# An antibody Fv against a Shewanella PepSY domain-containing protein

Target sequence: MHAGPFAKPERTTQGQEAKLKVRSGDEAARLVKQAYGGKVLRVQSVKVNGNPGYRVKLLQDSGRIVYVSVDARSGRLQAN

Starting Fv, numbered sequentially along each chain: VH: EVQLVESGPSLVKPSQTLSLTCSVTGDSFTDDEWNWIRKFPGNKLEFMGYIFYSGITFYKPSLKSRISITRDTSKNQYFLQLNSVTAEDTATYYCARNYESEDDGIDAIVYWGQGTSVTVSS VL: DIQMTQTTSSLSASLGDGITISCRASQDIDDNLNWYQQKPDGTVKLLIYYASKLLSGVPSRFSGSGSGTDYSLTISNLEQEDIATYFCQQDYQLPFTFGGGTKLEIK

A model of the two together, with the target as the first chain:
């Protein structure tokens, strides 16, 4: 899989490249850290509510391990 | 099938650096935590730390000043360095990998190597 | 750190018996408790995760129970291959910590 730029000219997307508010695991991690604090331990690509998304494992300041789901399409975060 | 094999010296002198390698086969090196755990004489197990595929690490605070965990994703290997060892670091060292499945509700250390015995002695 | 205590360091039982191994956490760990088996040859296996969930492939004679700070592993109908040391481990917070182990011997 190439990690190259997404600057493909004029390629019309259908389906899978629909408008995503969160476009990477790094962006998901930043949003989760901004919302919940703590230290990000792991980010995995997963489906969230049928959409592309991320599951973020977070170490809270208390030492607790919690998981936050990020829906990449909506940008919504949900602690589990 | 996932297999993990520890390798490195079995004897290290006090004050030196212990360096171990974990070689991983049977699966792609993915979004899991790759752990180092040791078992002391007397059967006490100690979690030492892990490295995530992206390079994110966690170290047990009591070891943080002496420990380094790194990886080489192209070779499916990850490494432990433990500096300034003493006889108290004599143990069997295990590499171990998490398995995570949201459907099964699991996120736990499932895959263990056979362990490698390390003695710290002059 | 969360301390995990297994007060029984060894047990002896007969084939076909049932046994229970106890584990206590120094604080509430909200069922974030795993049970591991280490055979005499050194092989380590996860048996139970999240206090009571049986890992696929583990015989149903193994079961886990408990909540809060107090947890138990029960092994029914003991078989020869159950000779091992059993460890509890919390994954509620980092660093992960293990109990001291309970060695099972079968006469």
């Amino acid at each position: 899989m190439h990690a190259g730029p997404f600057a493909k000219p004029e390629r019309t997307t259908q389906g899978q490249e629909a408008k995503l508010k969160v476009r990477s695991g790094d962006e998901a991690a930043r949003l989760v850290k901004q919302a919940y604090g703590g230290k990000v331990l792991r980010v995995q690509s997963v489906k969230v509510n049928g959409n592309p998304g991320y599951r973020v494992k977070l170490l809270q300041d208390s030492g607790r391990i919690v998981y936050v789901s990020v829906d990449a399409r909506s940008g919504r975060l949900q602690a589990n | 099938e996932v297999q993990l094999v520890e390798s490195g010296p079995s004897l290290v002198k006090p004050s030196q650096t212990l360096s171990l390698t974990c070689s991983v086969t049977g699966d792609s090196f993915t979004d899991d935590e790759w752990n180092w755990i040791r078992k002391f004489p007397g059967n006490k197990l100690e979690f030492m730390g892990y490295i995530f595929y992206s390079g994110i690490t966690f170290y047990k605070p009591s070891l943080k000043s002496r420990i380094s965990i790194t990886r080489d994703t192209s070779k499916n290997q990850y490494f432990l360095q433990l500096n300034s060892v003493t006889a108290e670091d004599t143990a069997t060292y295990y590499c171990a990998r998490n398995y995570e499945s949201e459907d099964d509700g699991i996120d736990a250390i499932v895959y263990w190597g056979q362990g490698t015995s390390v003695t710290v002695s002059s | 750190d969360i301390q995990m205590t297994q007060t029984t360091s060894s047990l002896s039982a007969s084939l076909g018996d049932g046994i229970t191994i106890s584990c206590r956490a120094s604080q509430d760990i909200d069922d974030n408790l795993n049970w591991y088996q280490q055979k005499p040859d050194g092989t380590v296996k996860l048996l139970i995760y999240y206090a009571s969930k049986l890992l696929s492939g583990v015989p149903s004679r193994f079961s886990g129970s408990g909540s809060g700070t107090d947890y138990s592993l029960t092994i029914s109908n003991l078989e020869q291959e159950d000779i091992a040391t059993y460890f509890c481990q919390q994954d509620y917070q980092l660093p992960f910590t293990f109990g001291g182990g309970t060695k099972l011997e079968i006469k």

All structures here are computer models, and the effects on binding are predicted from them, not measured.

## CDR-L3 and the heavy-chain acids

The first variant, light-chain Gln93Val, replaces a CDR-L3 residue lying against target Gly63 and Arg64. If it is introduced, the predicted verdict for binding is no change, so the starting Fv remains the parent sequence. Valine makes the same contacts, suggesting that the glutamine amide is dispensable.

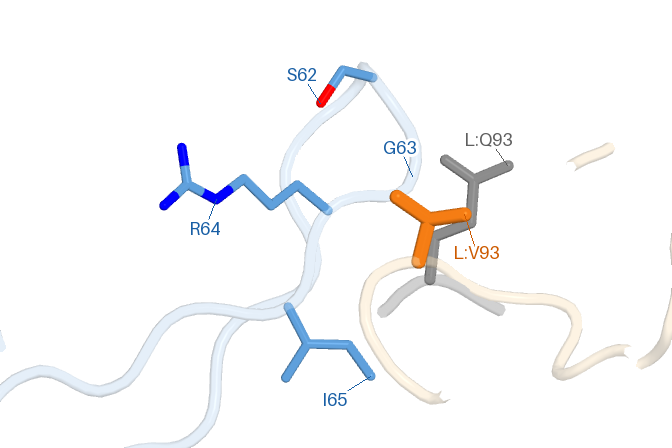
Light-chain Gln93Val near target Gly63 and Arg64, with the old side chain gray, the new one orange and target residues blue. The close-ups each come from a single predicted structure, whose polar contacts are dashed; the text goes by what most predictions agree on, which may be fewer bonds.

The binder is next changed by heavy-chain Glu33Trp + light-chain Leu94Thr. Glu33, in CDR-H1, forms salt bridges with target Arg42 and Lys57, while Leu94 rests against target Leu59 and Ile65. What follows for predicted binding is impairment, and no reliable complex emerges. Either the lost charge or the reduced hydrophobic surface could be responsible.

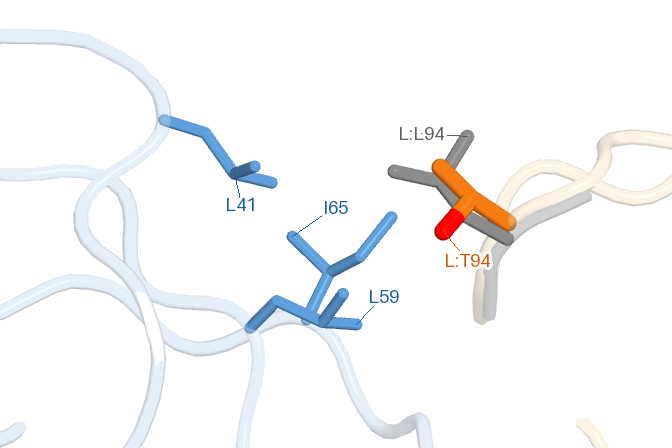
Light-chain Leu94Thr, overlaid on the earlier pose, with target Leu41, Leu59 and Ile65.

Heavy-chain Glu33Arg + Glu100Lys + Phe52Trp + light-chain Gln93His alters both chains. Besides the Glu33 and Gln93 contacts, it involves Glu100, paired with target Arg55, and Phe52, lying against target Arg42. It leaves the Fv a weaker predicted binder with an uncertain placement. Turning acids into bases opposite a positive surface plausibly causes repulsion, though no mutation is isolated.

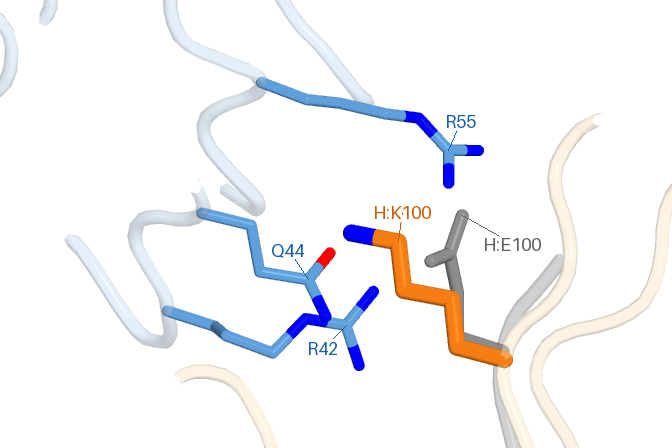
Heavy-chain Glu100Lys, overlaid on the earlier pose, with target Arg42, Gln44 and Arg55.

## CDR-H3 and CDR-H2

Heavy-chain Asn98Tyr enlarges a CDR-H3 residue that only grazes target Lys57. The computed verdict is no change, and the parent sequence stands. Tyrosine is equally peripheral, but the Fv shifts. Gains, including a salt bridge from heavy-chain Asp31 to target Arg42, appear to offset losses, including light-chain contacts with target Ile65.

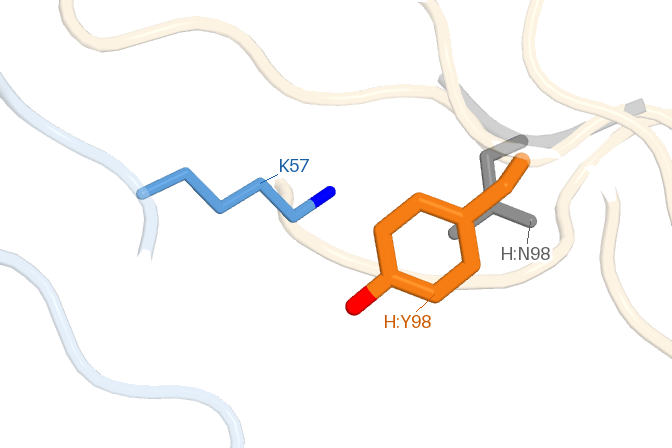
Heavy-chain Asn98Tyr near target Lys57, with the old binder overlaid on the new pose.

Heavy-chain Glu100Asp + Gly105Pro changes CDR-H3 at the acid paired with target Arg55 and at a glycine without a stable contact. Enhanced binding is predicted, and this variant becomes the parent sequence. In a shifted pose, Asp100 pairs with target Arg42 and hydrogen-bonds to target Gln44, while Pro105 brushes target Arg55. The shorter acid may fit better, or proline may stiffen the loop; their contributions cannot be separated.

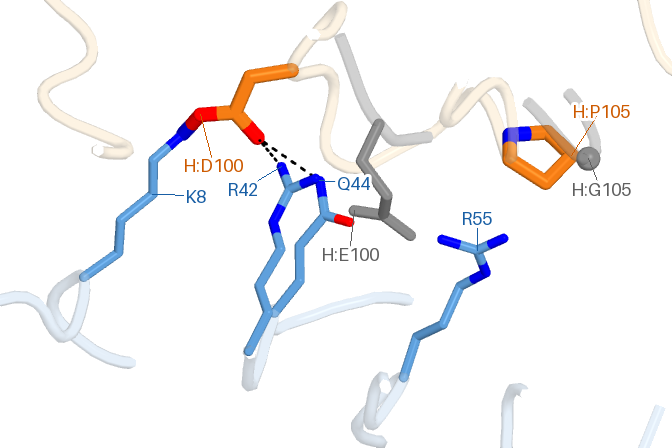
Heavy-chain Glu100Asp + Gly105Pro near target Arg42, Gln44 and Arg55, with the old binder overlaid on the new pose.

In CDR-H2, heavy-chain Tyr53Ala + Gly55Phe replaces a tyrosine that skims target Leu41 and a glycine with no lasting contact. The Fv is predicted to be an equally good binder, and the pair is not retained. Neither new residue engages the target, which may explain the indifference, although heavy-chain Asp100 loses its hydrogen bond to target Gln44.

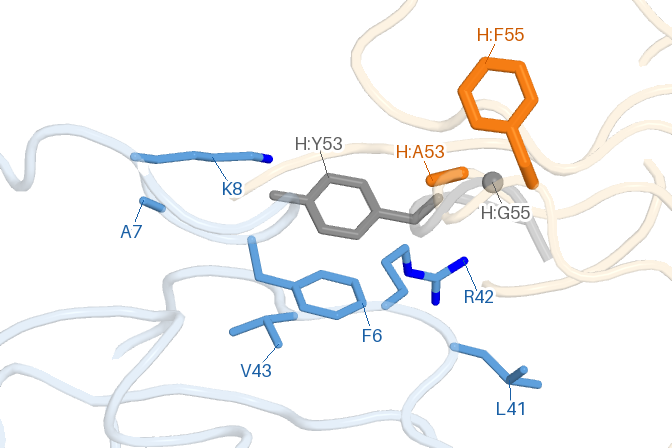
Heavy-chain Tyr53Ala + Gly55Phe near target Leu41, Arg42 and Val43.

## Around target Lys57 and Ile65

Heavy-chain Asp107Asn + light-chain Tyr92Asp alters two well-connected residues. Asp107 forms salt bridges with target Arg42, Arg55 and Lys57 and hydrogen-bonds to target Tyr67. Tyr92 lies along target Arg64 and makes a backbone hydrogen bond with target Ile65. With both mutations, the predicted verdict is impairment, and the binding mode is unresolved. Neutralizing a central acid or removing the ring could each account for this.

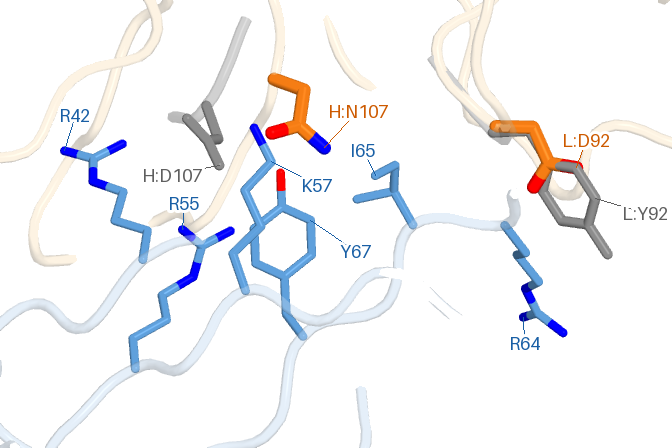
Heavy-chain Asp107Asn + light-chain Tyr92Asp, overlaid on the earlier pose, with target Arg42, Arg55, Lys57, Arg64, Ile65 and Tyr67.

Heavy-chain Glu33Asn changes only the acid that lies against and pairs with target Arg42 and Lys57. Impaired binding follows in the prediction, without a dependable pose. Asparagine is polar but shorter and uncharged. Together with the tryptophan and arginine variants, this suggests that the position needs a negative charge within reach of those basic residues.

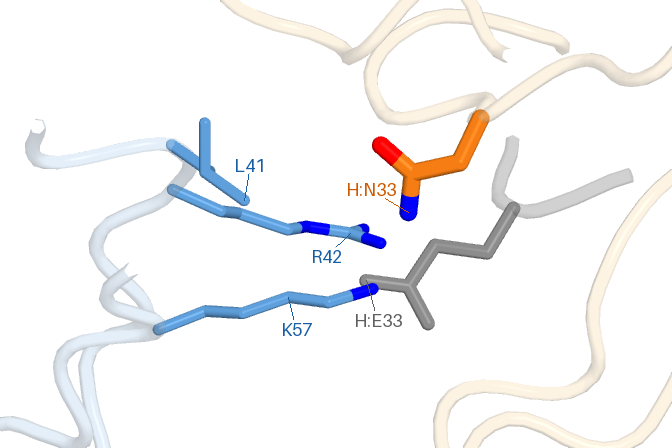
Heavy-chain Glu33Asn with target Leu41, Arg42 and Lys57.

Light-chain Phe96Arg replaces the CDR-L3 ring that rests on target Ile65. It leaves a weaker predicted binder that cannot be placed with confidence. Arginine probably covers the isoleucine poorly, and it brings positive charge near target Lys57. The parent sequence is unchanged.

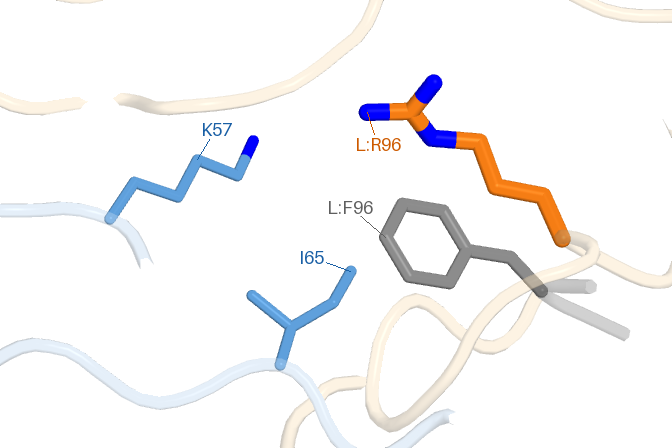
Light-chain Phe96Arg with target Lys57 and Ile65.

## The heavy-chain rim and CDR-L3

Heavy-chain Phe29Ser shrinks a CDR-H1 residue that has no consistent target contact. If it is introduced here, the expected verdict is no change, and it is not carried forward. Serine likewise stays clear of the target, while the pose moves and heavy-chain Asp100 loses its hydrogen bond to target Gln44.

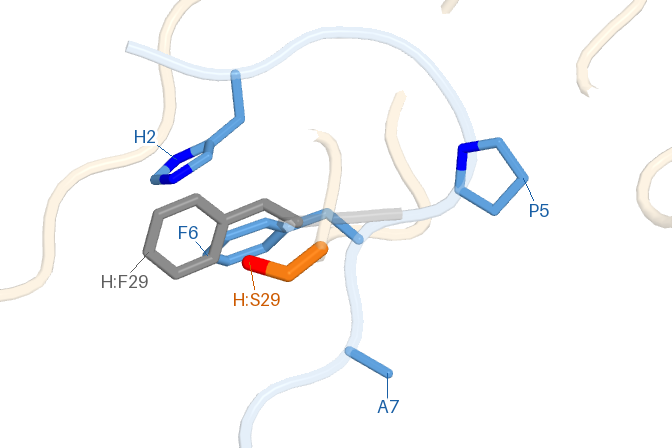
Heavy-chain Phe29Ser near target Pro5, Phe6 and Ala7, with the old binder overlaid on the new pose.

The next variant is heavy-chain Tyr53Ile + Pro105Asp + light-chain Tyr92Glu + Leu94Asn. Tyr53 and Pro105 only graze target Leu41 and Arg55, respectively. Tyr92 and Leu94 cover target Arg64, Leu59 and Ile65 and make backbone hydrogen bonds with target Ile65 and Gly63. What follows is predicted impairment, with no trustworthy complex. Loss of light-chain packing is a plausible cause, though the heavy-chain mutations may contribute.

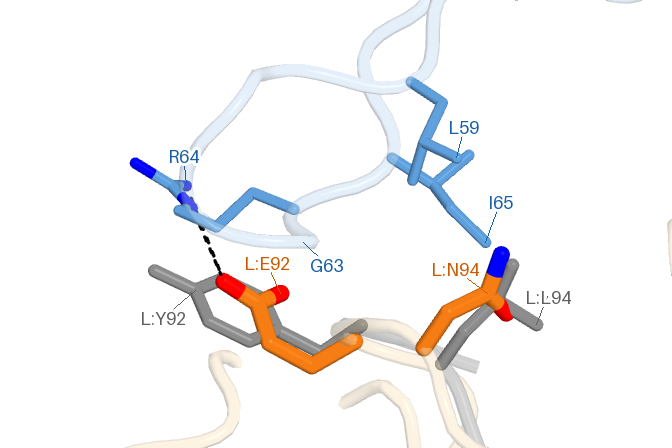
Light-chain Leu94Asn + Tyr92Glu with target Leu59, Gly63, Arg64 and Ile65.

Heavy-chain Tyr53Leu, alone, replaces the ring at the edge of target Leu41. The result is a weaker predicted binder. Leucine makes no stable contact, and heavy-chain Glu33 no longer lies against target Arg42. Because alanine was tolerated here alongside Gly55Phe, these small contact changes do not clearly explain the result.

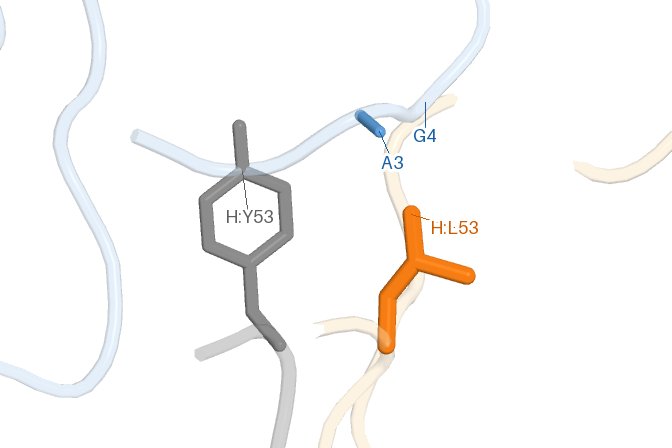
Heavy-chain Tyr53Leu near target Ala3 and Gly4, with the old binder overlaid on the new pose.

Heavy-chain Glu102Tyr + light-chain Asn32Tyr + Asp91Ser + Gln93Val spans three loops. Glu102 pairs with target Arg11, Asn32 has no regular contact, Asp91 brushes target Ile65, and Gln93 meets target Arg64. The predicted verdict is severe impairment, and the pose is undetermined. Gln93Val was neutral alone, so the other mutations are likelier causes, but none can be singled out.

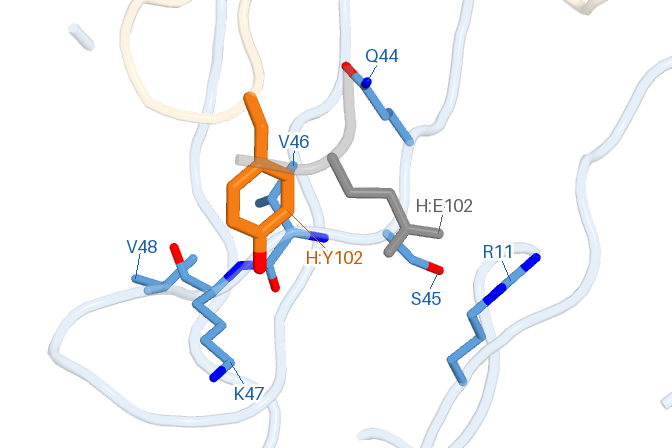
Heavy-chain Glu102Tyr, overlaid on the earlier pose, with target Arg11, Ser45, Val46 and Lys47.

The binder is then changed by heavy-chain Ile56Ala + Pro105Gly + light-chain Gln93Asp + Leu94Asp. Ile56 rests on target Leu41, Pro105 skims target Arg55, Gln93 meets target Arg64, and Leu94 covers target Leu59 and Ile65. A large loss of binding is predicted, with no credible placement. The combination strips hydrophobic surface and would put a charge against nonpolar residues, both probably costly.

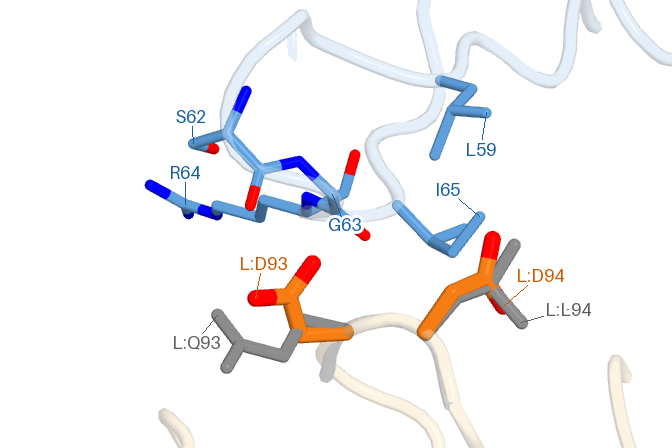
Light-chain Leu94Asp + Gln93Asp, overlaid on the earlier pose, with target Leu59, Gly63, Arg64 and Ile65.

Heavy-chain Phe29Tyr + Phe52Leu exchanges one ring that stays off the target and another that now lies against target Leu41. It leaves an equally good predicted binder and is not adopted. Tyr29 makes no steady contact, while Leu52 still meets target Leu41, suggesting that an aliphatic side chain can serve there. The pose shifts, and heavy-chain Glu33 loses its salt bridge to target Arg42 without evident net cost.

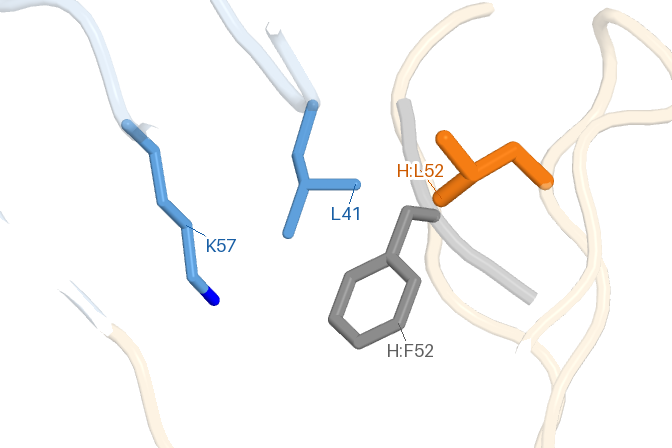
Heavy-chain Phe52Leu with target Leu41 and Lys57.

## CDR-H1 and the third loops

Heavy-chain Asp31Glu + Glu102Tyr + light-chain Gln93Val + Phe96Tyr again involves both chains. Asp31 grazes target Lys8 and Arg42, Glu102 pairs with target Arg11, Gln93 meets target Arg64, and Phe96 rests on target Ile65. If these mutations are introduced, the predicted verdict is improvement, and the variant becomes the parent sequence.

The longer Glu31 pairs with target Lys8, lies against target Gln44 and hydrogen-bonds to target Ser45. Tyr102 trades its salt bridge for packing along target Ser45, Val46 and Lys47. Val93 contacts target Gly63 and Arg64, and Tyr96 keeps target Ile65 while hydrogen-bonding to target Lys57. Broader coverage of the strands probably helps, but the credit belongs to the group. Glu102Tyr and Gln93Val also appeared in a severely impaired variant, so the accompanying mutations matter.

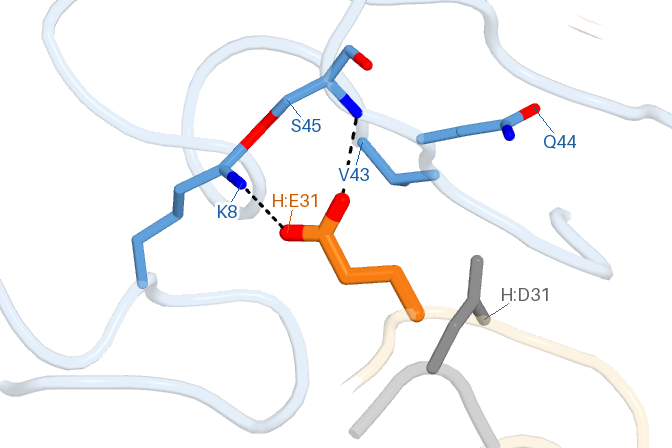
Heavy-chain Asp31Glu near target Lys8, Gln44 and Ser45, with the old binder overlaid on the new pose.

Heavy-chain Phe29Ser is now made in this parent sequence, where Phe29 still has no stable target contact. What follows is a large predicted enhancement, and the mutation is carried forward. Serine does not engage the target either. Instead, heavy-chain Tyr102 gains a backbone hydrogen bond with target Lys47, and heavy-chain Asp107 pairs with target Arg55 while losing its bonds to target Lys57 and Tyr67. The effect seems indirect, perhaps through loop adjustment, and the contacts do not explain its size. Its earlier neutrality points to dependence on background.

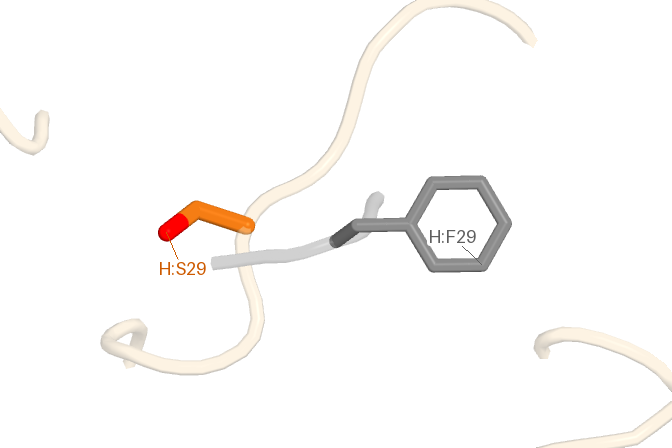
Heavy-chain Phe29Ser, with no target residue close enough to be drawn.

Light-chain Tyr92Glu + Tyr96Glu replaces two CDR-L3 rings. Tyr92 lies along target Arg64 and hydrogen-bonds to it; Tyr96 covers target Ile65 and hydrogen-bonds to target Lys57. The pair leaves a much weaker predicted binder and is discarded. Glu92 gains a salt bridge to target Arg64 and keeps the backbone bond to target Ile65, but Glu96 loses its contacts and light-chain Val93 parts from target Arg64. Complementary charge apparently cannot replace the aromatic packing, consistent with arginine's poor showing at position 96.

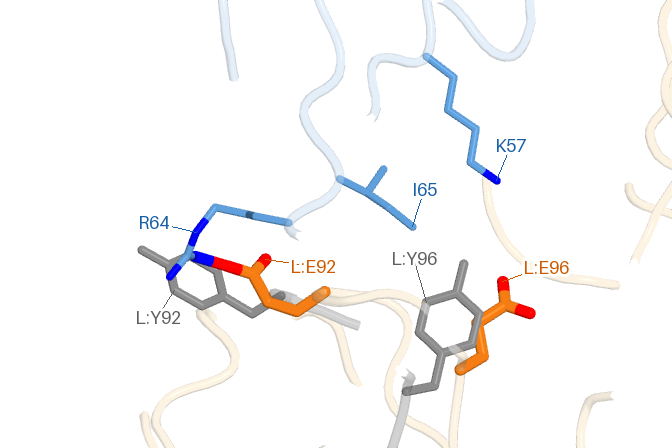
Light-chain Tyr92Glu + Tyr96Glu with target Lys57, Arg64 and Ile65.

## What the target favors

The best design carries heavy-chain Phe29Ser + Asp31Glu + Glu100Asp + Glu102Tyr + Gly105Pro and light-chain Gln93Val + Phe96Tyr. It is predicted to bind far better than the starting Fv, with moderate confidence in the modelled interface.

Final sequence: VH: EVQLVESGPSLVKPSQTLSLTCSVTGDSSTEDEWNWIRKFPGNKLEFMGYIFYSGITFYKPSLKSRISITRDTSKNQYFLQLNSVTAEDTATYYCARNYDSYDDPIDAIVYWGQGTSVTVSS VL: DIQMTQTTSSLSASLGDGITISCRASQDIDDNLNWYQQKPDGTVKLLIYYASKLLSGVPSRFSGSGSGTDYSLTISNLEQEDIATYFCQQDYVLPYTFGGGTKLEIK

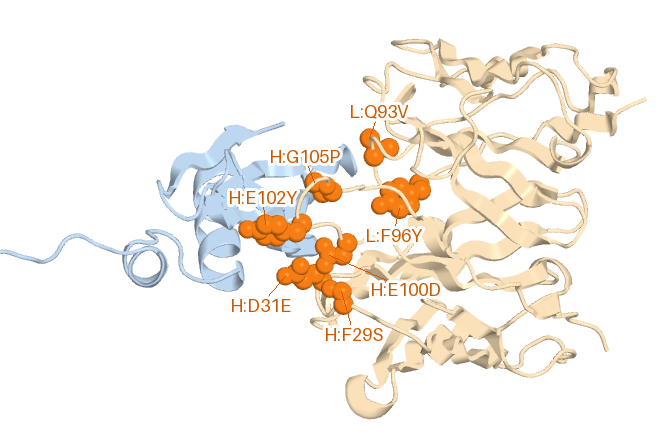
The final complex, with the target pale blue, the binder pale orange and side chains that differ from the start as orange spheres.

The predictions favor acids facing the target's basic cluster of Arg42, Arg55 and Lys57. Heavy-chain Glu33 has the clearest support, with Asp107 alongside it. Along target Gln44 to Lys47, they favor heavy-chain Glu31 and Asp100 for hydrogen bonds, Tyr102 and Pro105 for packing, and Asp103 for a salt bridge, although none was tested alone. A small serine at heavy-chain 29 helps in this setting.

Target Leu41, Leu59 and Ile65 call for nonpolar or aromatic partners, supplied by heavy-chain Tyr50, Ile56 and Phe58 and light-chain Leu94 and Tyr96. Light-chain Tyr92 provides a ring along target Arg64, while position 93 accepts glutamine or valine.

The predictions argue against removing or reversing the central negative charges, against leucine at heavy-chain 53, and against polar replacements for light-chain Leu94 or charged ones for the rings at light-chain 92 and 96. Although this target surface is basic, they favor keeping its hydrophobic patch covered over adding more acids.